Client: My target is a type II toxin-antitoxin system RelE/ParE family toxin from an unclassified Sphingopyxis: MTTASRPCGAKSRRASTVARPARSTGTASWNESSAPKAMRNITVRPAAEADIDNAADYTIEQWGIEQARHYIGDIRRAIERLAMDGLRHPKEADVLPGLRRARSGHHFIFYLIDDEQVDVIRVLHERRDATRQLKG

My starting nanobody is: QVQLQESGGGSVQAGGSLRLSCVASGSFSRIASSDWYRQAPGKQRELVAGIIPGLPPNYGDFVKGRFTISRDNAKNTVYLQMDSLKPEDTAVYYCAAYVDMGGGGSRRYWGHGTQVTVSS

How does it sit, numbering each chain sequentially rather than by an antibody scheme?

Consultant: Every structure and outcome here comes from computational prediction, with nothing measured. In CDR1, R30 and A32 rest on the target's L96–P97 loop, and D35 forms a salt bridge with target R45. CDR2 covers target R45–A47, I121 and R122. In CDR3, Y98 lies along the target's L112–I113 strand, while R108 pairs with target D114 and D119. Framework residues reach target E116 and Q117.

Client: Take the binder substitutions S33→D, N58→F, Y98→W and R108→K. S33 grazes target R45 and L112, N58 rests on target P46, Y98 hydrogen-bonds to the target's I113 backbone, and R108 holds those salt bridges. Is this mutant stronger?

Consultant: No, it is predicted to be far weaker. It has no reliable placement, so there are no new contacts to explain why.

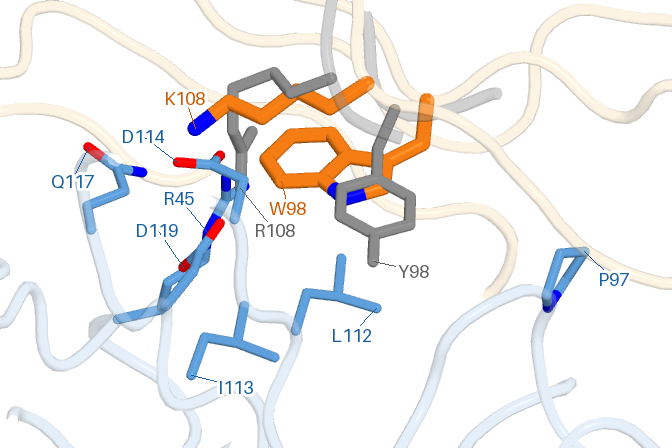
R108→K and Y98→W overlaid on the starting pose near target I113, D114 and D119, with old side chains gray, new ones orange and target residues blue. In every panel, a dashed line is a polar contact in that particular model; some don't hold up in repeat predictions, and the text doesn't count them.

Client: Would G50→N, Y98→F and G104→K hurt the grip? The glycines only brush target R45 and K91 respectively, while Y98 lies against target G98, L112 and I113.

Consultant: Yes, predicted binding falls sharply, and the pose is uncertain. Losing the tyrosine hydroxyl might matter, but so might giving side chains to the glycines.

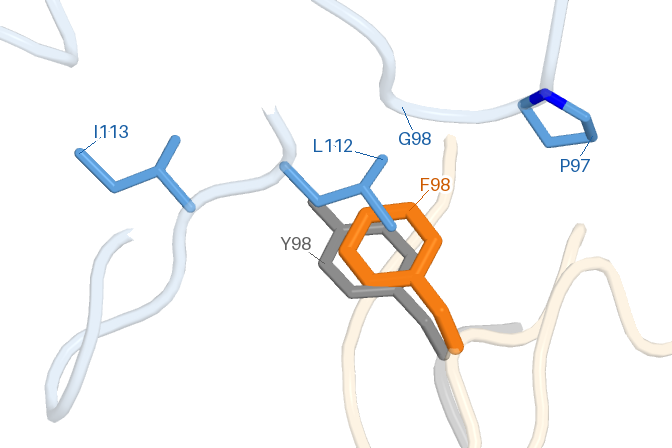
Y98→F overlaid on the starting pose near target G98, L112 and I113.

Client: How would the binder fare with S33→V, L55→I and R108→K? S33 skims target R45, L55 touches target A47 and R122, and R108 pairs with target D114 and D119.

Consultant: Likely worse, with no dependable pose. Lysine keeps arginine's charge but offers fewer hydrogen-bonding options, which is one possible cause.

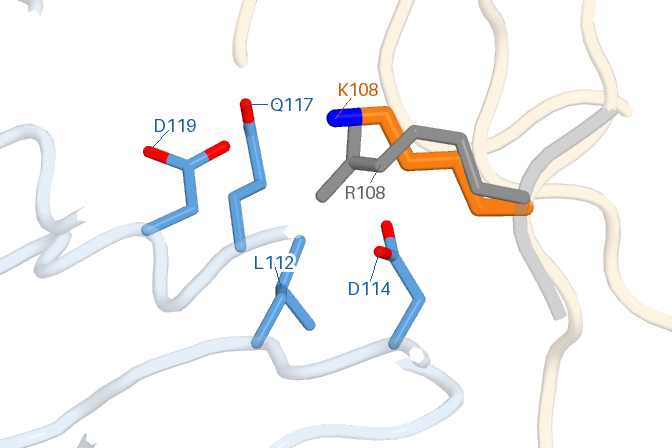
R108→K overlaid on the starting pose near target D114 and D119.

Client: Could R30→K, L55→S, N58→K and S106→N cost some grip? R30 rests on target P97, L55 on A47 and R122, and N58 on P46, while S106 grazes the target's P97–G98 loop.

Consultant: Yes, the modelled grip loosens greatly. The placement is unresolved, though serine removes hydrophobic surface and K58 could bring positive charge near target R45.

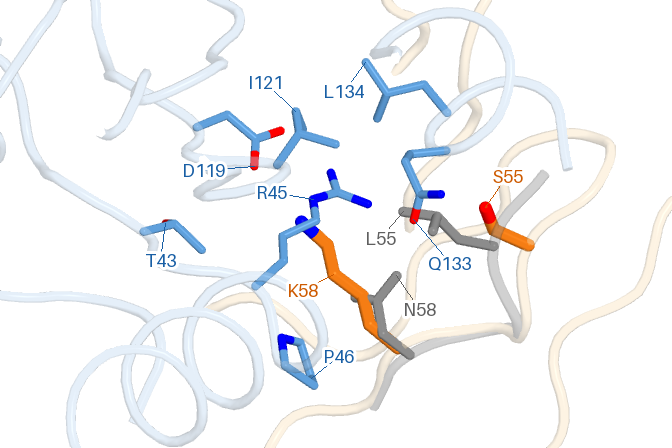
L55→S and N58→K overlaid on the starting pose near target R45, P46 and I121.

Client: R30→T, D35→R and Y98→E: keep or toss? The old residues meet target P97, R45 and the L112–I113 strand respectively.

Consultant: Toss; predicted binding is far worse, with no trustworthy pose. Plausibly, R35 repels target R45, and glutamate suits the hydrophobic strand poorly.

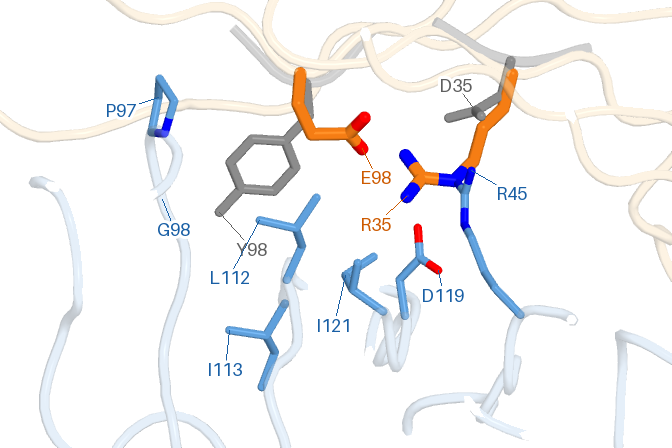
Y98→E and D35→R overlaid on the starting pose near target R45, L112 and I113.

Client: N58, in CDR2, rests on target P46. Is the N58→D mutant a stronger binder?

Consultant: Yes, it is predicted to be far stronger, and it becomes the working design. D58 touches target R45 and P46 and hydrogen-bonds to the A47 backbone. The pose shifts, pressing binder Y98 against target I113 and easing L55 off target R122. A carboxylate probably suits this spot because it accepts backbone hydrogen bonds well and complements the nearby arginine.

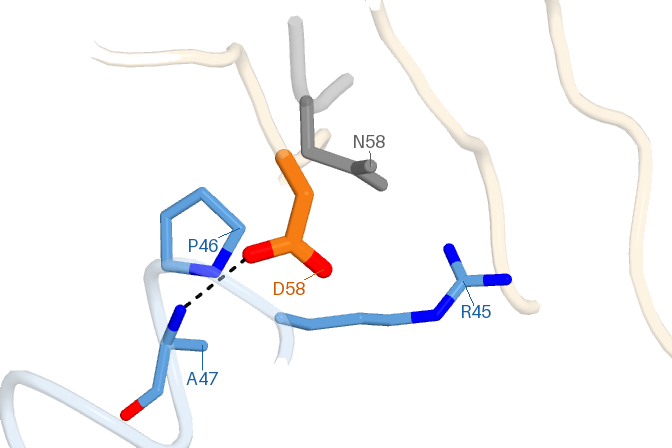
N58→D beside target R45, P46 and A47.

Client: Would I51→E, G54→Y and L55→S hurt? These CDR2 residues only skim the target, at R45, K135 and I121–R122 respectively.

Consultant: Yes, expected binding drops far below the working design's, and no pose is convincing. Such light contacts don't explain it; the loop's own shape may suffer.

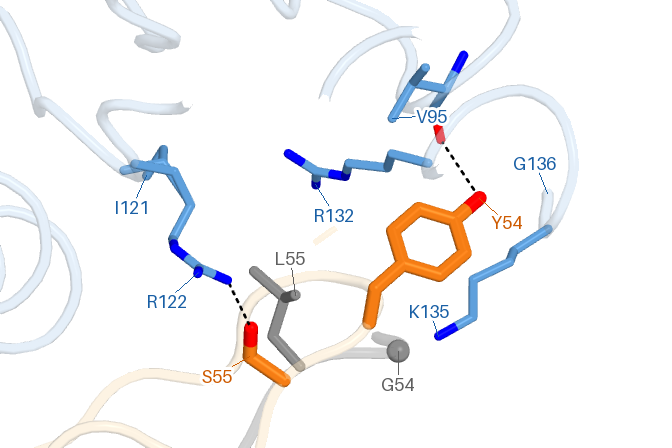
G54→Y and L55→S near target I121, R122 and K135.

Client: Suppose it carries L55→E, Y98→L and R108→F. L55 grazes target I121 and R122, Y98 lies on target L112 and I113, and R108 bridges to target D114 and D119. How does it fare?

Consultant: Likely far worse, without a reliable pose. Phenylalanine cannot form salt bridges and leucine cannot make tyrosine's side-chain hydrogen bonds, but the blame can't be apportioned.

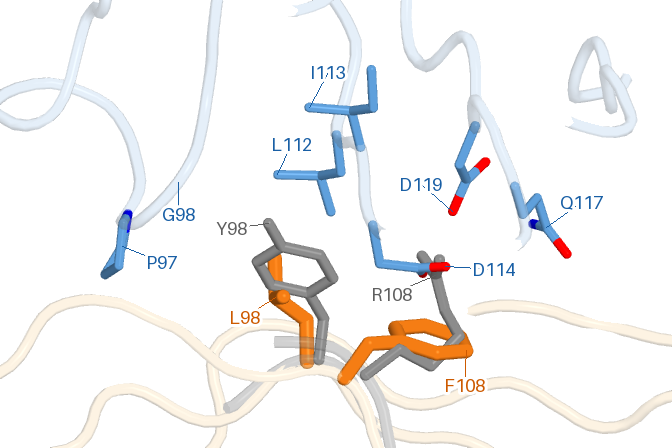
R108→F and Y98→L overlaid on the working design's pose near target I113, D114 and D119.

Client: Could R30→L, D35→W and R108→Y cost grip? R30 touches target P97, D35 pairs with target R45, and R108 with target D114 and D119.

Consultant: Yes, a great deal in the prediction. The placement is uncertain, but uncharged rings at 35 and 108 cannot replace those salt bridges, a plausible cause.

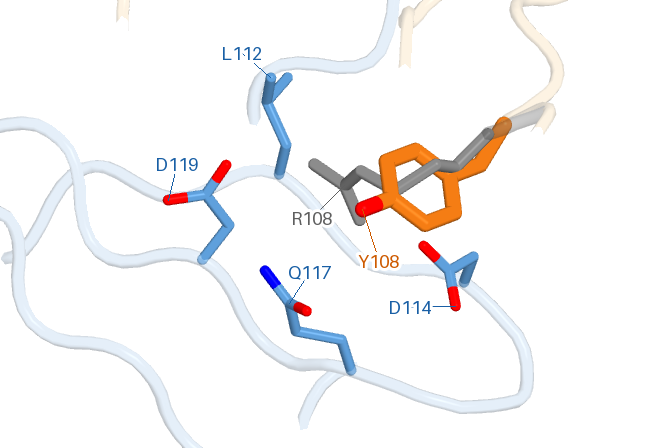
R108→Y overlaid on the working design's pose near target D114 and D119.

Client: R30 and D100 both rest on target P97, and R108 pairs with target D114 and D119. R30→V, D100→W and R108→K: keep or toss?

Consultant: Toss; computed binding is much worse. In a shifted pose, W100 covers target P97 and G98, but V30 hardly reaches P97. K108 keeps the D119 salt bridge and loses the one to D114. Binder A32 leaves target L96 and P97, and Y37 loses its hydrogen bond to target Q117. Those losses may outweigh the added contact.

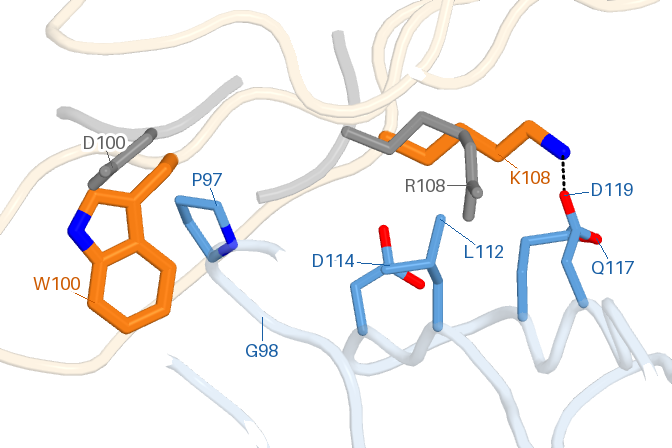
R108→K and D100→W near target P97, G98, D114 and D119.

Client: Is a mutant with A32→V, L55→V, Y98→R and D100→W stronger? A32 sits on target L96 and P97, L55 skims I121 and R122, Y98 lies on L112 and I113, and D100 touches P97.

Consultant: No, it is predicted to be far weaker. The pose moves, and R98 forms salt bridges with target D114 and D119 but gives up I113. V32 trades target P97 for L112, V55 stays peripheral, and W100 covers target P97 and G98. Perhaps charge pairing cannot replace a ring against the strand.

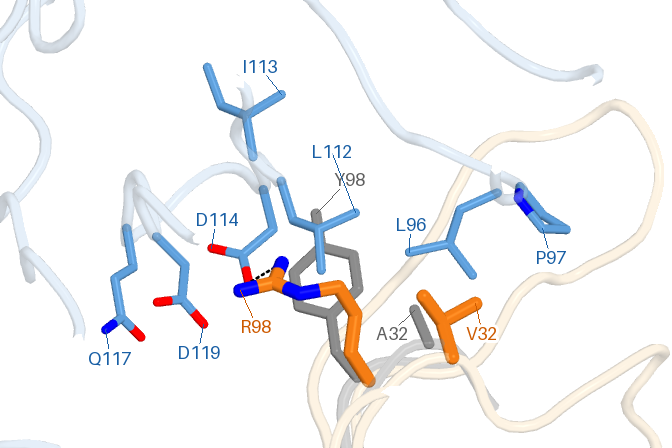
Y98→R and A32→V near target L96, L112, D114 and D119, with the old binder laid onto the new pose.

Client: Would A32→V, Y98→W and S106→F hurt? A32 sits on target L96 and P97, Y98 on L112 and I113, and S106 just brushes P97 and G98.

Consultant: No, predicted binding improves, making this the working design. V32 keeps alanine's partners. W98 spans target L112–D114, Q117 and D119, hydrogen-bonding to D119, while F106 covers target P97, G98 and L112. As the pose shifts, R108 exchanges its D114 salt bridge for hydrogen bonds to target D114 and Q117. The larger rings probably bury more surface, although V32 and W98 each appear in an earlier losing mutant, so the credit belongs to the set.

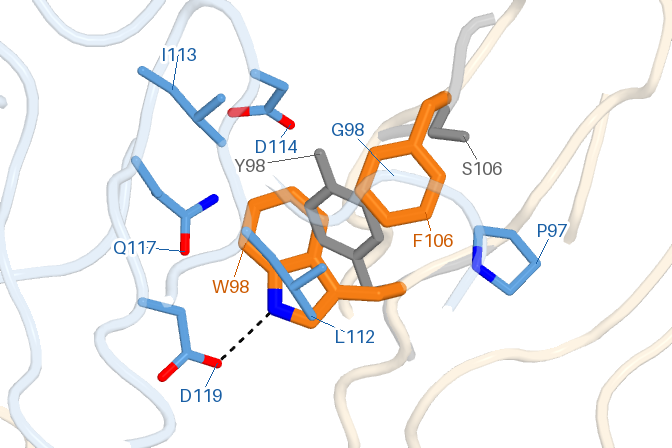
Y98→W and S106→F near target P97, L112 and D119, with the old binder laid onto the new pose.

Client: How would it fare with G50→S, L55→I, D58→S and Y59→H? G50 and Y59 graze target R45 and P46 respectively, L55 now touches target L134, and D58 holds target P46 and A47.

Consultant: Likely worse. Binder S50 and S33 gain hydrogen bonds to target R45, I55 adds target K135, and H59 stays marginal. But S58 makes no lasting contact, the likeliest cause given the earlier gain from aspartate alone.

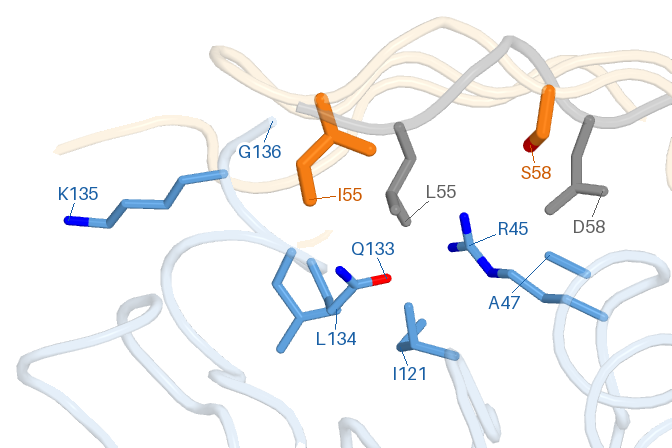
L55→I and D58→S near target A47, L134 and K135.

Client: Could G54→D cost grip? G54 only skims target Q133, K135 and G136.

Consultant: No, the predicted grip stays about the same, so the working design stands. D54 merely brushes target K135 and G136, probably too exposed to matter much.

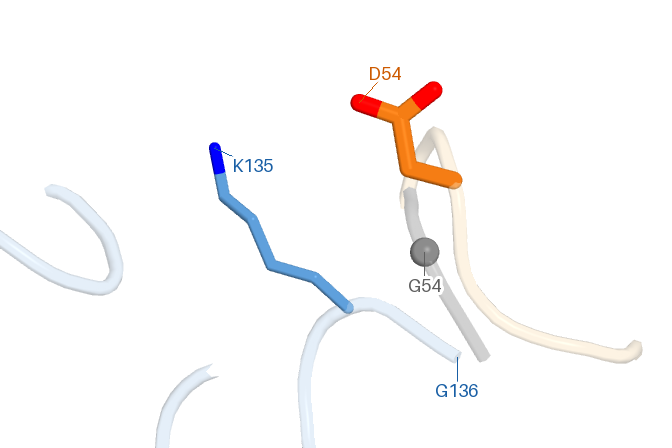
G54→D near target K135 and G136.

Client: I52→V, P53→S, G54→D and L55→M: keep or toss? I52 touches target L96 and I121, P53 and G54 skim the target's C-terminal end, and L55 rests on target L134.

Consultant: Keep; predicted binding improves, and all four enter the working design. V52 touches target R45 and I121, S53 takes over target L96, and M55 spans target I121, R122 and L134. Methionine's flexible reach may help. D54 remains peripheral and is neutral alone, so the gain probably lies among the other three.

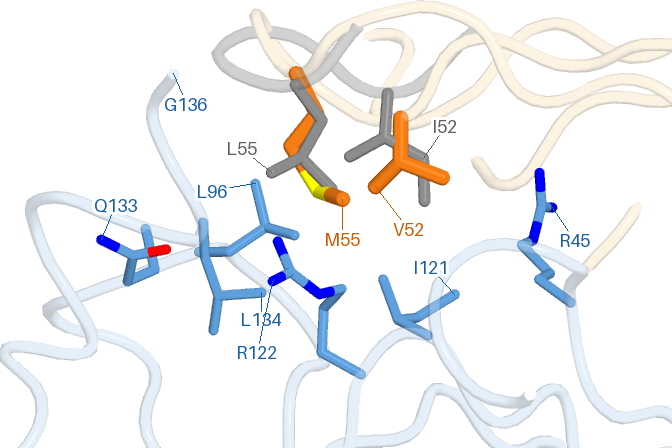
L55→M and I52→V near target R45, I121, R122 and L134.

Client: Is a mutant with G50→L, D100→E, F106→L and R108→K stronger? G50 grazes target R45, D100 touches P97, F106 covers P97, G98 and L112, and R108 bonds with D114, Q117 and D119.

Consultant: No, it is predicted to be far weaker. E100 keeps target P97, but L106 loses it, and K108 loses the hydrogen bond to target Q117. L50 presses on target R45 while binder V52, S53 and M55 shed contacts, suggesting that it crowds CDR2.

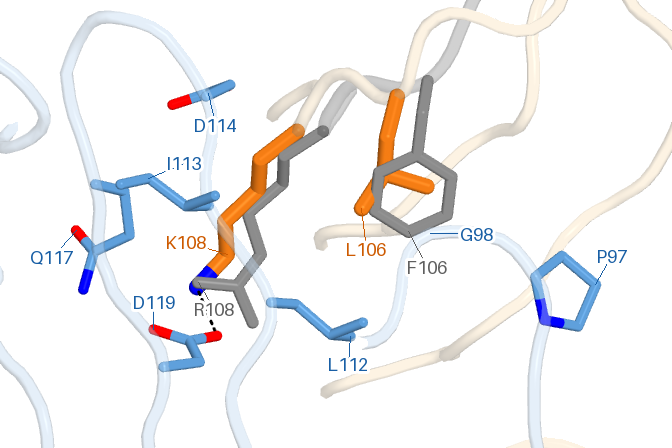
F106→L and R108→K near target P97, L112, Q117 and D119.

Client: Would D100→W hurt? D100 rests on target P97.

Consultant: No, predicted binding holds about steady, so D100 stays. W100 also rests on target P97, while binder V32 loses that contact, so the extra bulk seems to add nothing overall. The earlier losses involving W100 may therefore stem from its companion substitutions.

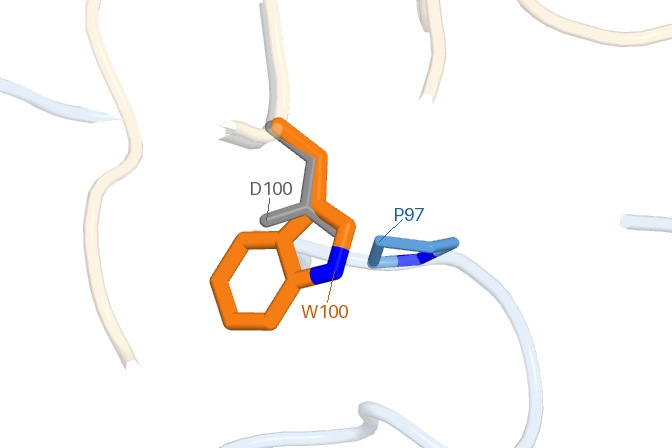
D100→W beside target P97, with the old binder laid onto the new pose.

Client: Which design is best overall?

Consultant: The one carrying A32→V, I52→V, P53→S, G54→D, L55→M, N58→D, Y98→W and S106→F. It has a confidently modelled interface and is predicted to bind far better than the start.

Its sequence is: QVQLQESGGGSVQAGGSLRLSCVASGSFSRIVSSDWYRQAPGKQRELVAGIVSDMPPDYGDFVKGRFTISRDNAKNTVYLQMDSLKPEDTAVYYCAAWVDMGGGGFRRYWGHGTQVTVSS

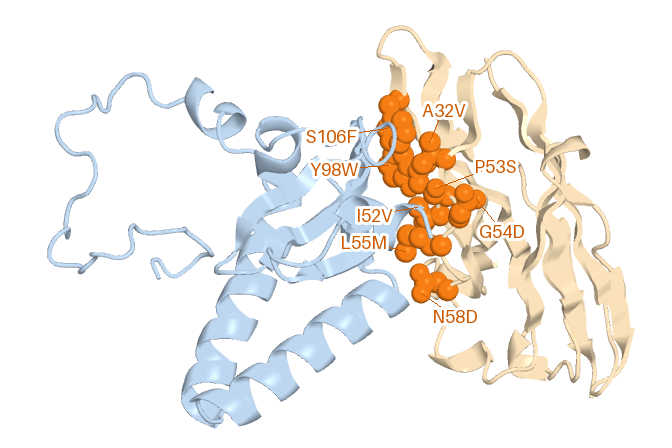
The whole final complex, with the target pale blue, the binder pale orange and side chains that differ from the start as orange spheres.

Client: What does this target want from a binder?

Consultant: The predictions favor acidic residues around target R45–A47: binder D35 for the salt bridge, and D58 for the backbone hydrogen bond, the only gain traced to a single substitution. Across target P97, G98 and the L112 strand, they favor aromatic rings, W98 and F106, together with a small hydrophobic residue at 32. Toward target I121 and L134, they favor V52 and M55 as part of a reshaped CDR2. Facing target D114, Q117 and D119, they favor R108. Binder positions 54 and 100 tolerate the single changes tried.

They disfavor mutants that remove the acid at 35 or 58, put a charged or nonaromatic residue at 98, enlarge G50, or replace R108, even with lysine. Those changes all come bundled with others, so each warning is an inference.